The starting design is a nanobody that lays its CDR3 loop along a strand of its target, a DUF4174 domain-containing protein from Flavobacteriaceae.

Target: MKLLVAIAAFLMTYTISSQDLATFKWQKRLVVLVSSNWESEPVQEQLNLFDLNKKEIEERELLLIKLSPLSKELKNYGIDKSFKGVLLIGKDGELKSRYNMVVQPSTLFELVDNMPMRQAEIRNRH

Starting nanobody: QVQLVESGGSLVQPGGSLRLSCAASGRTVSDLDMGWFRQAPGKEREFVAAINSVLGTTNYADSAKGRFTLSRDNTKNTVYLQMNSLKPDDTAVYYCAADPIYIELSLPELYSYWGQGTQVTVSS

Co-folded model of the target and the binder:
């Protein structure tokens, strides 16, 4: 009993302390902004477009994330260090699409709305 | 648009304690990734502690673990940094930072909003 309790507590501590994007798997869809210059006009326009569509983003359980091109998280999606733009990642943790900035939020919404899991979510809302 | 105002910086002796405050306006602190950074003269800005809004988890730099505690008070829209067992090496200007998007908390370049800073001096 003591050994089993120790193993379970250790495993629980590891999962709770995780800070990587895998934490959001099956919970959120991710919209990952990748830039080395957050003051640039295209990045600021992209951020403004997302802010103007905050309700539609939240409705689809989309989580905005900022990453540096040097982030090791990007290797998990096969994105090299030269990429700058927007990534859409599904609830299954898989890369669904990539865009140069600026991408219209409606483009992302259309893609998400055609996903089977999204359509099941809409049906379960009543 | 977020504005951040730090307060609580002071001169204290080694082993003393301080509580820094960061009052936010424009957005609620529960919707912000928020953190504390510090900069000593001639050094680069250093991560101290932060909390993300989505997960509610706190991250601490190794130099802060066990001595500093970050907390939020949603009713006052304020984030605190309780600093205990202060050392001369903790002497710096402490900055509050925030971003409305989920970010890697230790990277200062990802924070869009910064306070003006509050001076902490630990000297005998």

Numbering runs sequentially along each chain, without an antibody scheme. In CDR3, binder Y102 makes backbone hydrogen bonds with target L64 and K66, while binder D99, I101, I103, L110 and S112 also meet K66. In CDR2, binder V54 and L55 rest on the helix carrying target F24. In CDR1, binder R27 forms a salt bridge with target D51.

All structures and effects here come from computational prediction, and none is measured. Each variant is built on the baseline, the best design so far.

## Variant 1

Problem: Consider N59T/Y102L. Is it predicted to raise, lower or preserve binding?

Solution: Lower it. Binder L102 still touches target F24 and I65 and adds L63, but loses the backbone hydrogen bond with L64. Binder position 59 only grazes the target before and after. Losing the aromatic ring may be responsible, though the mutations are not separated. The baseline stays.

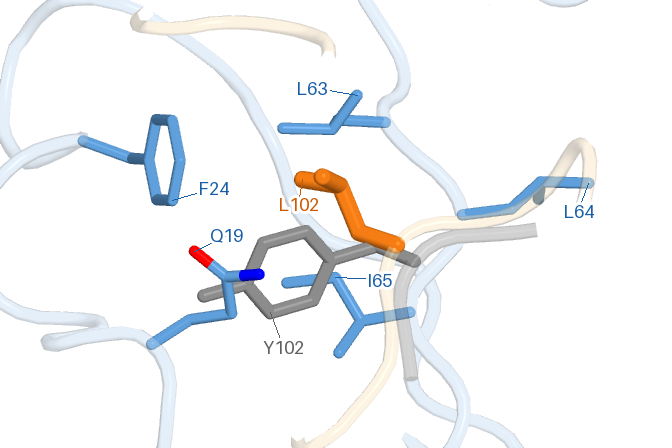
Y102L near target F24, L63, L64 and I65, with the old side chain gray, the new one orange and target residues blue. In every panel, a dashed line is a polar contact in that particular model; the description keeps to bonds found in a majority of the models.

## Variant 2

Problem: True or false: E109R strengthens predicted binding.

Solution: False; predicted binding weakens, and the variant is dropped. Both side chains merely brush target W38, so the contacts do not explain the cost of this charge reversal.

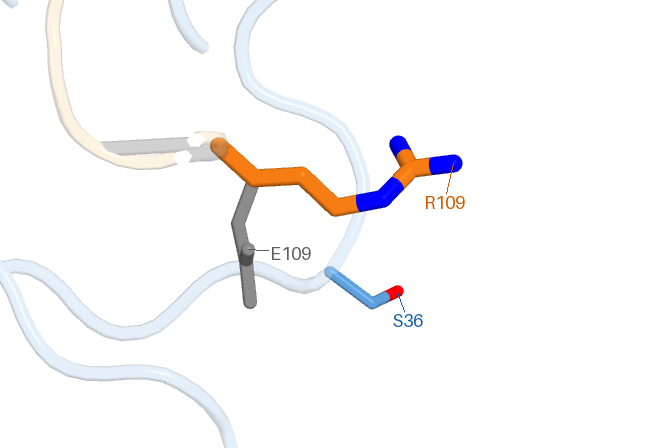
E109R near target S36, with the old binder laid onto the new pose.

## Variant 3

Problem: Tell me if S112I compromises predicted binding.

Solution: Yes, it does. Binder S112 hydrogen-bonds to target K66, whereas isoleucine has no hydroxyl and finds no lasting contact. A small polar side chain seems to suit this spot, and serine stays.

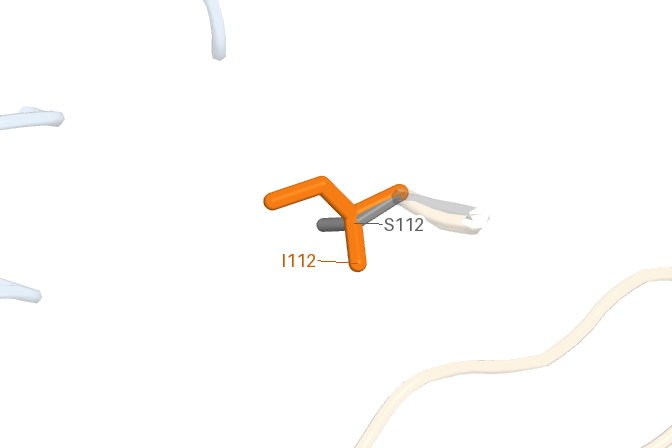
S112I, with the old binder laid onto the new pose and no target residue close enough to draw.

## Variant 4

Problem: What is the expected binding outcome of N59Q?

Solution: Probably unchanged binding. The longer amide in CDR2 trades a glancing contact with target Q19 for one with I16. The position appears peripheral, and the baseline keeps asparagine.

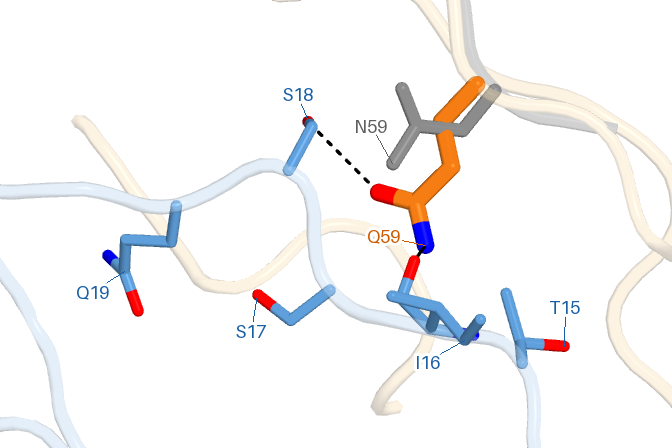
N59Q beside target residues T15 through Q19.

## Variant 5

Problem: Consider L110F. Does predicted binding rise, fall or hold?

Solution: It rises. Binder F110 retains leucine's packing against target W38 and K66 and its backbone hydrogen bond to K66. As the pose shifts, it also reaches target L67 and S68. The broad ring plausibly covers more of the surface where the strand ends. This becomes the baseline.

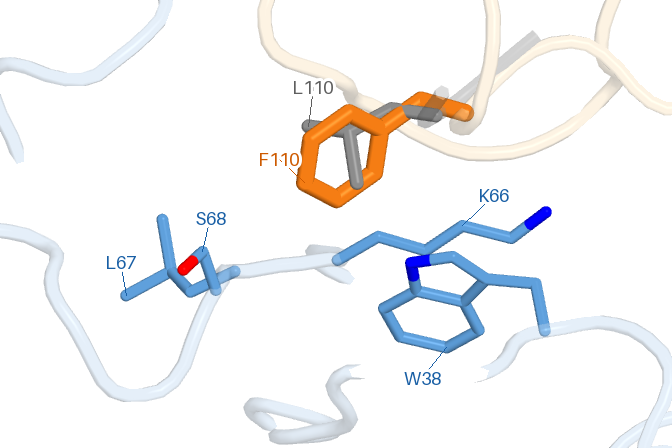
L110F among target W38, K66, L67 and S68.

## Variant 6

Problem: True or false: Y102D/I103L improves modelled binding.

Solution: False; it is modelled as far weaker and is discarded. No reliable placement emerges, so the new contacts are unknown. Aspartate would be a poor substitute for a ring lying against hydrophobic target F24 and I65, but reshaping binder I103 beside target K66 may contribute too.

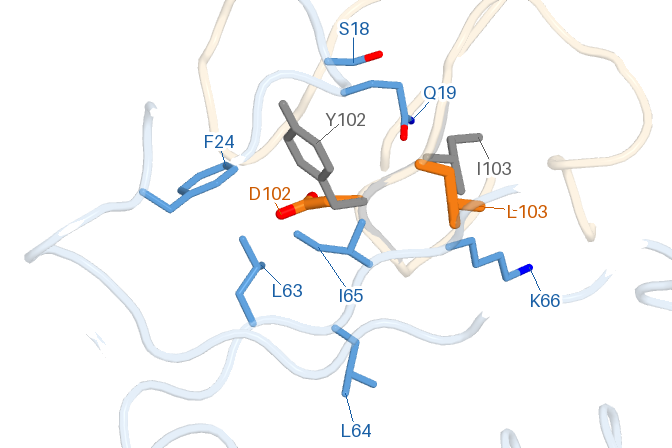
Y102D/I103L laid onto the earlier design's pose, near target F24 and L63 through K66.

## Variant 7

Problem: Tell me if R27H/L55G harms predicted binding.

Solution: No, it is about the same. Binder H27 gives up the salt bridge with target D51, but also removes a firm positive charge near target K54. Binder G55 loses leucine's packing against target T23 and F24. Either these contacts matter little or the effects offset each other. Neither mutation is kept.

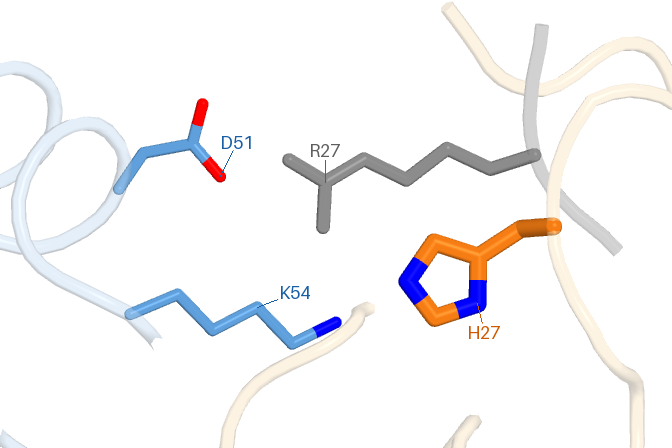
R27H near target D51 and K54.

## Variant 8

Problem: What is the expected effect of Y102W on binding?

Solution: Probably much diminished binding. Tryptophan keeps tyrosine's contacts with target F24 and I65 and both backbone pairings, but binder L55 loses touch with F24. The larger ring may crowd the spot where CDR2 and CDR3 converge, so being aromatic appears insufficient. Tyrosine stays.

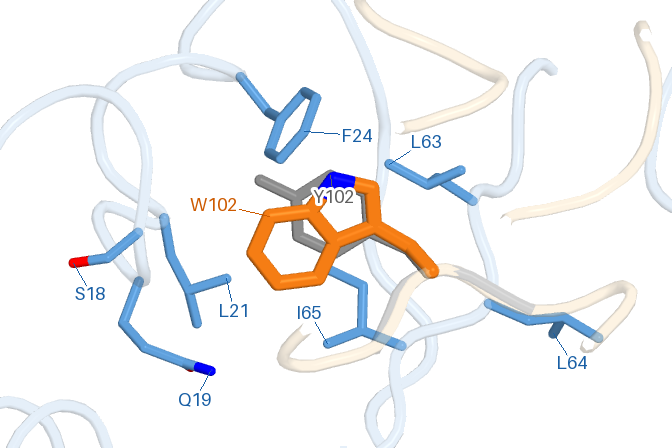
Y102W near target L21, F24 and L63 through I65.

## Variant 9

Problem: Consider I103V. Should binding be expected to rise, fall or hold?

Solution: It is predicted to fall sharply. Both residues lie against target K66, so the contacts do not account for so large a loss. Valine is one carbon smaller and may cover the lysine less well or give the loop less support. Isoleucine stays.

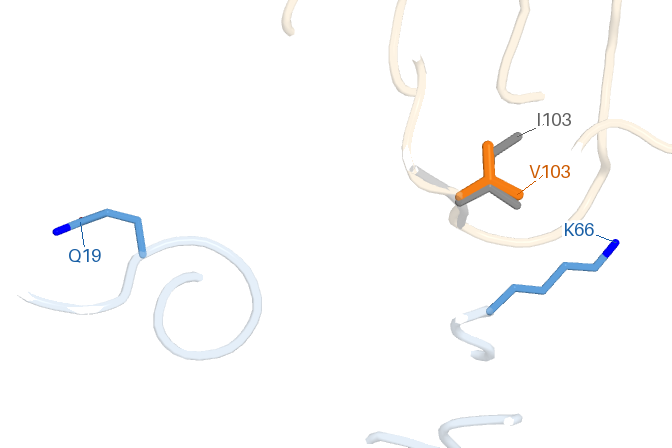
I103V beside target Q19 and K66.

## Variant 10

Problem: True or false: R27E/I103F strengthens predicted binding.

Solution: False; the prediction is far worse, with no trustworthy docking. Binder E27 would bring a negative charge toward target D51, formerly a salt-bridge partner, and binder F103 may be too bulky beside target K66. Either could be responsible, and both are dropped.

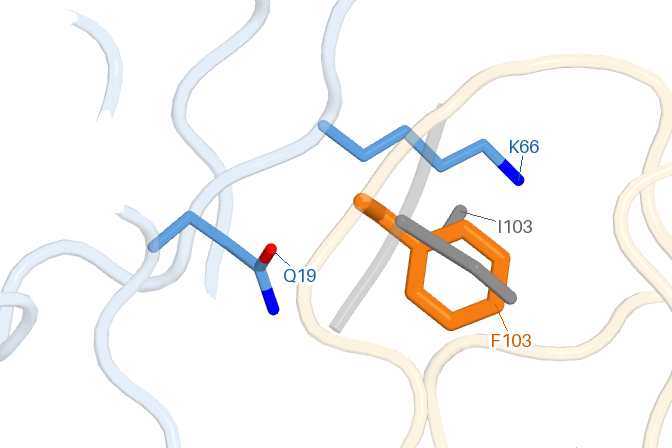
I103F near target Q19 and K66.

## Variant 11

Problem: Tell me if D99K/L105N compromises modelled binding.

Solution: Yes, severely, and the binder's position becomes uncertain. Binder D99 forms a salt bridge with target K66, which a lysine would be expected to repel. Binder L105 has no persistent target contact but might support the loop, so the charge reversal is only a suspect. The baseline stands.

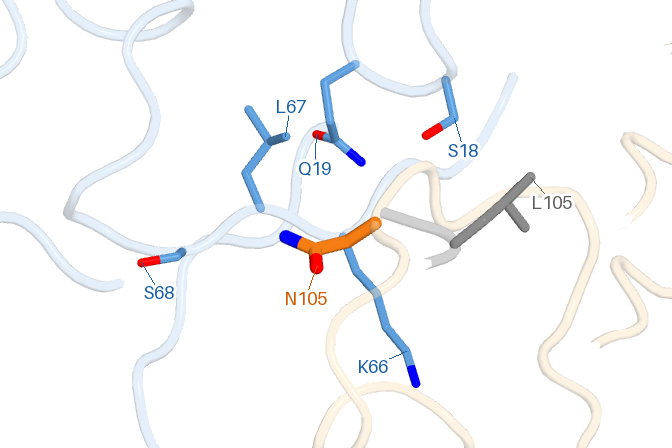
L105N laid onto the earlier design's pose, near target S18, Q19 and K66 through S68.

## Variant 12

Problem: What binding outcome is expected for I103Q?

Solution: Probably diminished binding. Binder Q103 still lies against target K66 and adds a hydrogen bond from its backbone to target Q19. Binder V54 gains contact with target L63, and binder Y102 with Q19, but Y102 loses its backbone bond with target L64. Isoleucine's shape may hold the loop better against the strand, and it is retained.

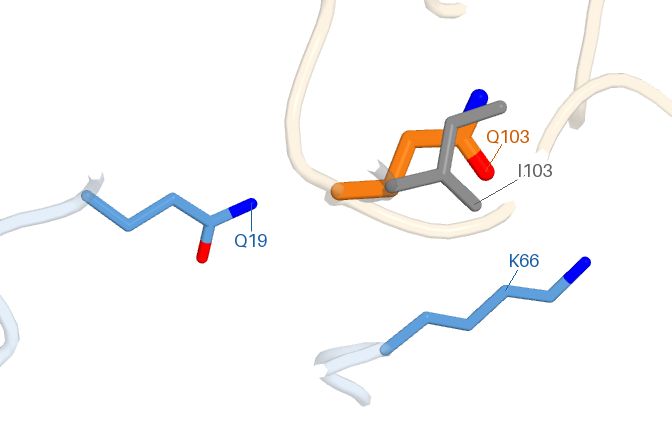
I103Q beside target Q19 and K66.

## Variant 13

Problem: Consider L55R/I101L. Is it predicted to raise, lower or preserve binding?

Solution: Raise it. Binder R55 still rests on target F24 and now hydrogen-bonds to T23 and the backbone of D20. Arginine offers both a long aliphatic stem and a polar tip, which may suit this mixed surface.

Binder L101 keeps target L64 and K66, gives up I65, and reaches hydrophobic L33 and L47, perhaps because leucine branches farther from the backbone. Binder Y102 also gains target L63. Neither mutation can be credited alone, and both enter the new baseline.

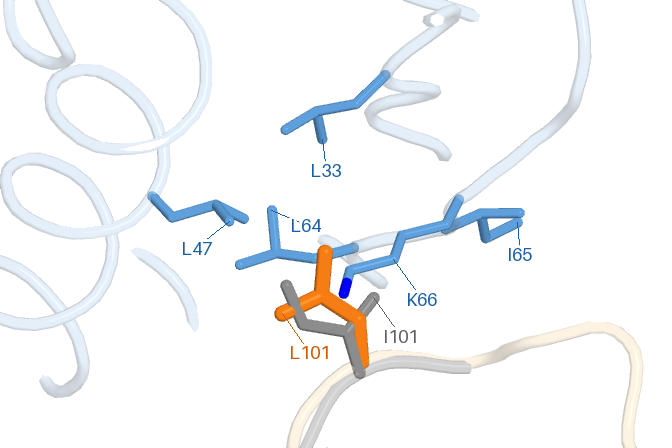
I101L among target L33, L47, L64, I65 and K66.

## Variant 14

Problem: True or false: R27K/Y102E improves predicted binding.

Solution: False; it weakens. Binder K27 loses the salt bridge with target D51 and sits near the like charge of K54. Binder E102 keeps both backbone pairings and touches target L63 and I65, but no longer Q19 or F24. Both changes could hurt, and neither is kept.

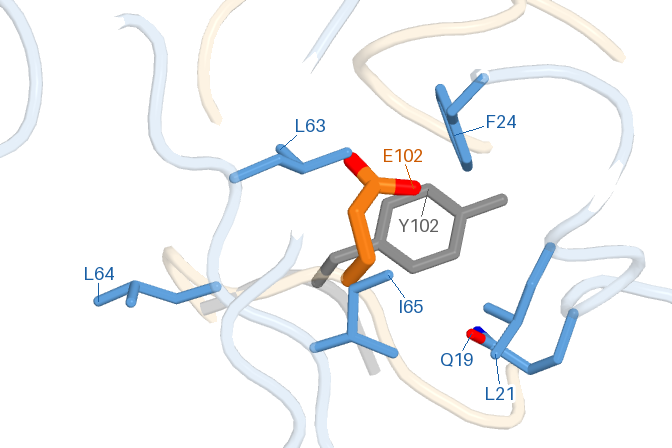
Y102E near target Q19, F24 and L63 through I65.

## Variant 15

Problem: Tell me if E104L undermines predicted binding.

Solution: Yes, greatly. Binder E104 hydrogen-bonds to the backbone of target S18. Leucine instead packs against target S17, L21 and L67, bonding to S17 through its own backbone. The pose shifts: binder R55 gains packing on target T23 but loses its bond to D20, and binder F110 leaves target S68. The new hydrophobic contacts seemingly come at the expense of a better arrangement. Glutamate stays.

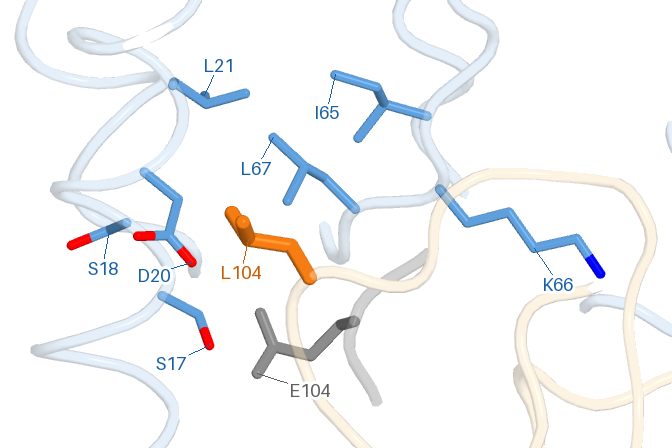
E104L near target S17, S18, L21 and L67, with the old binder laid onto the new pose.

## Variant 16

Problem: What is the expected binding outcome of D31N/Y102R?

Solution: Probably much weaker binding. Binder R102 keeps the backbone pairings but loses target Q19 and F24, while binder R55 loses its hold on target D20, T23 and F24. Two nearby arginines may repel each other. Binder N31 sheds only a faint contact with target K54, so position 102 is the likelier cause, though it is not isolated. The baseline stands.

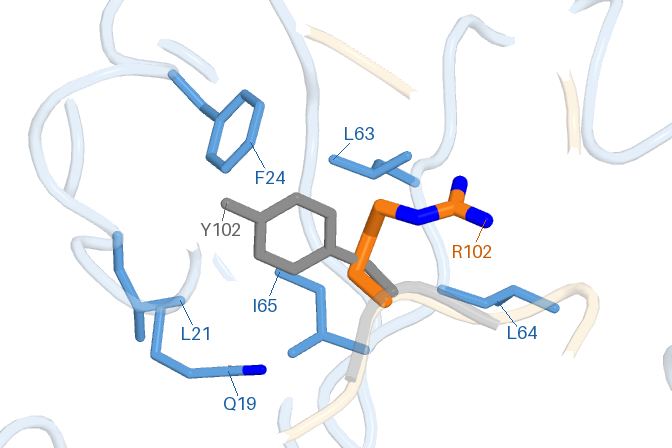
Y102R near target Q19, F24 and L63 through I65.

## Variant 17

Problem: Consider D31S. Does modelled binding rise, fall or hold?

Solution: It holds roughly level. Binder D31 in CDR1 only skims target K54, and serine makes no stable contact. That charge seems to contribute little, which strengthens the suspicion of Y102R in the previous variant. The baseline is unchanged.

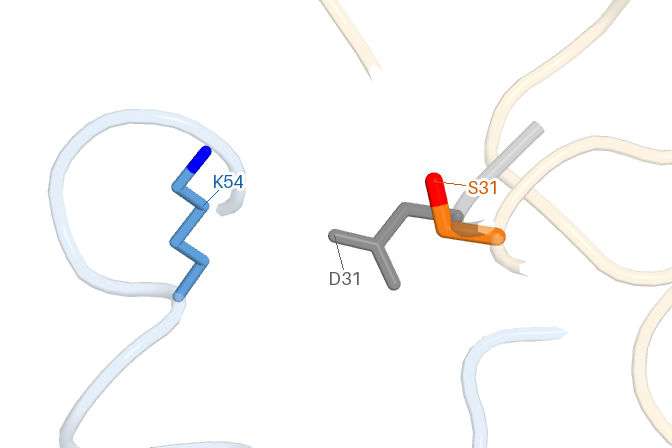
D31S near target K54.

## The resulting design

The best design is variant 13, carrying L55R/I101L/L110F. It has a confidently modelled interface and is predicted to bind far better than the start.

Final nanobody: QVQLVESGGSLVQPGGSLRLSCAASGRTVSDLDMGWFRQAPGKEREFVAAINSVRGTTNYADSAKGRFTLSRDNTKNTVYLQMNSLKPDDTAVYYCAADPLYIELSLPEFYSYWGQGTQVTVSS

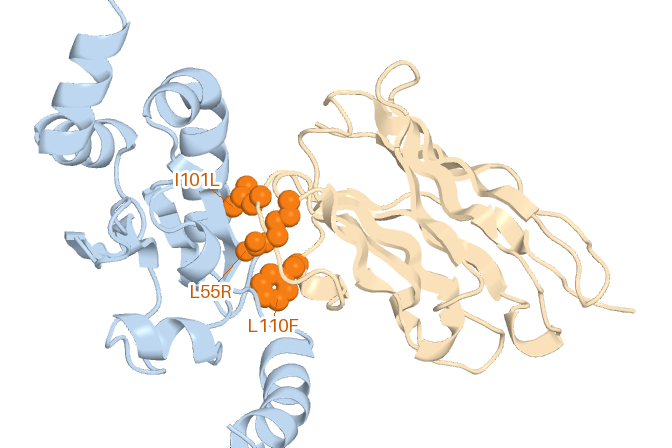
The whole final complex, with the target pale blue, the binder pale orange and side chains that differ from the start as orange spheres.

The predictions favor a CDR3 that pairs with the target strand at L64 and K66 and surrounds the K66 side chain. Around that lysine they favor an acid at binder position 99, isoleucine at 103, a small hydrogen-bonding residue at 112, and phenylalanine at 110 spanning target W38 to S68. Binder 102 does best as tyrosine against target F24 and I65, and binder 104 as glutamate bonding to the backbone of target S18.

As a pair, they favor leucine at binder 101, reaching target L33 and L47, and arginine at 55, meeting target D20, T23 and F24. Binder R27 supplies a salt bridge to target D51 but may be dispensable, and binder 31 and 59 tolerate the mild polar changes tried alone.

The predictions argue against replacing binder Y102 or I103, even with similar residues, since every variant that does so fares worse. They also disfavor hydrophobic replacements at binder 104 and 112, arginine at 109 and, less certainly, a positive charge at 99 facing target K66.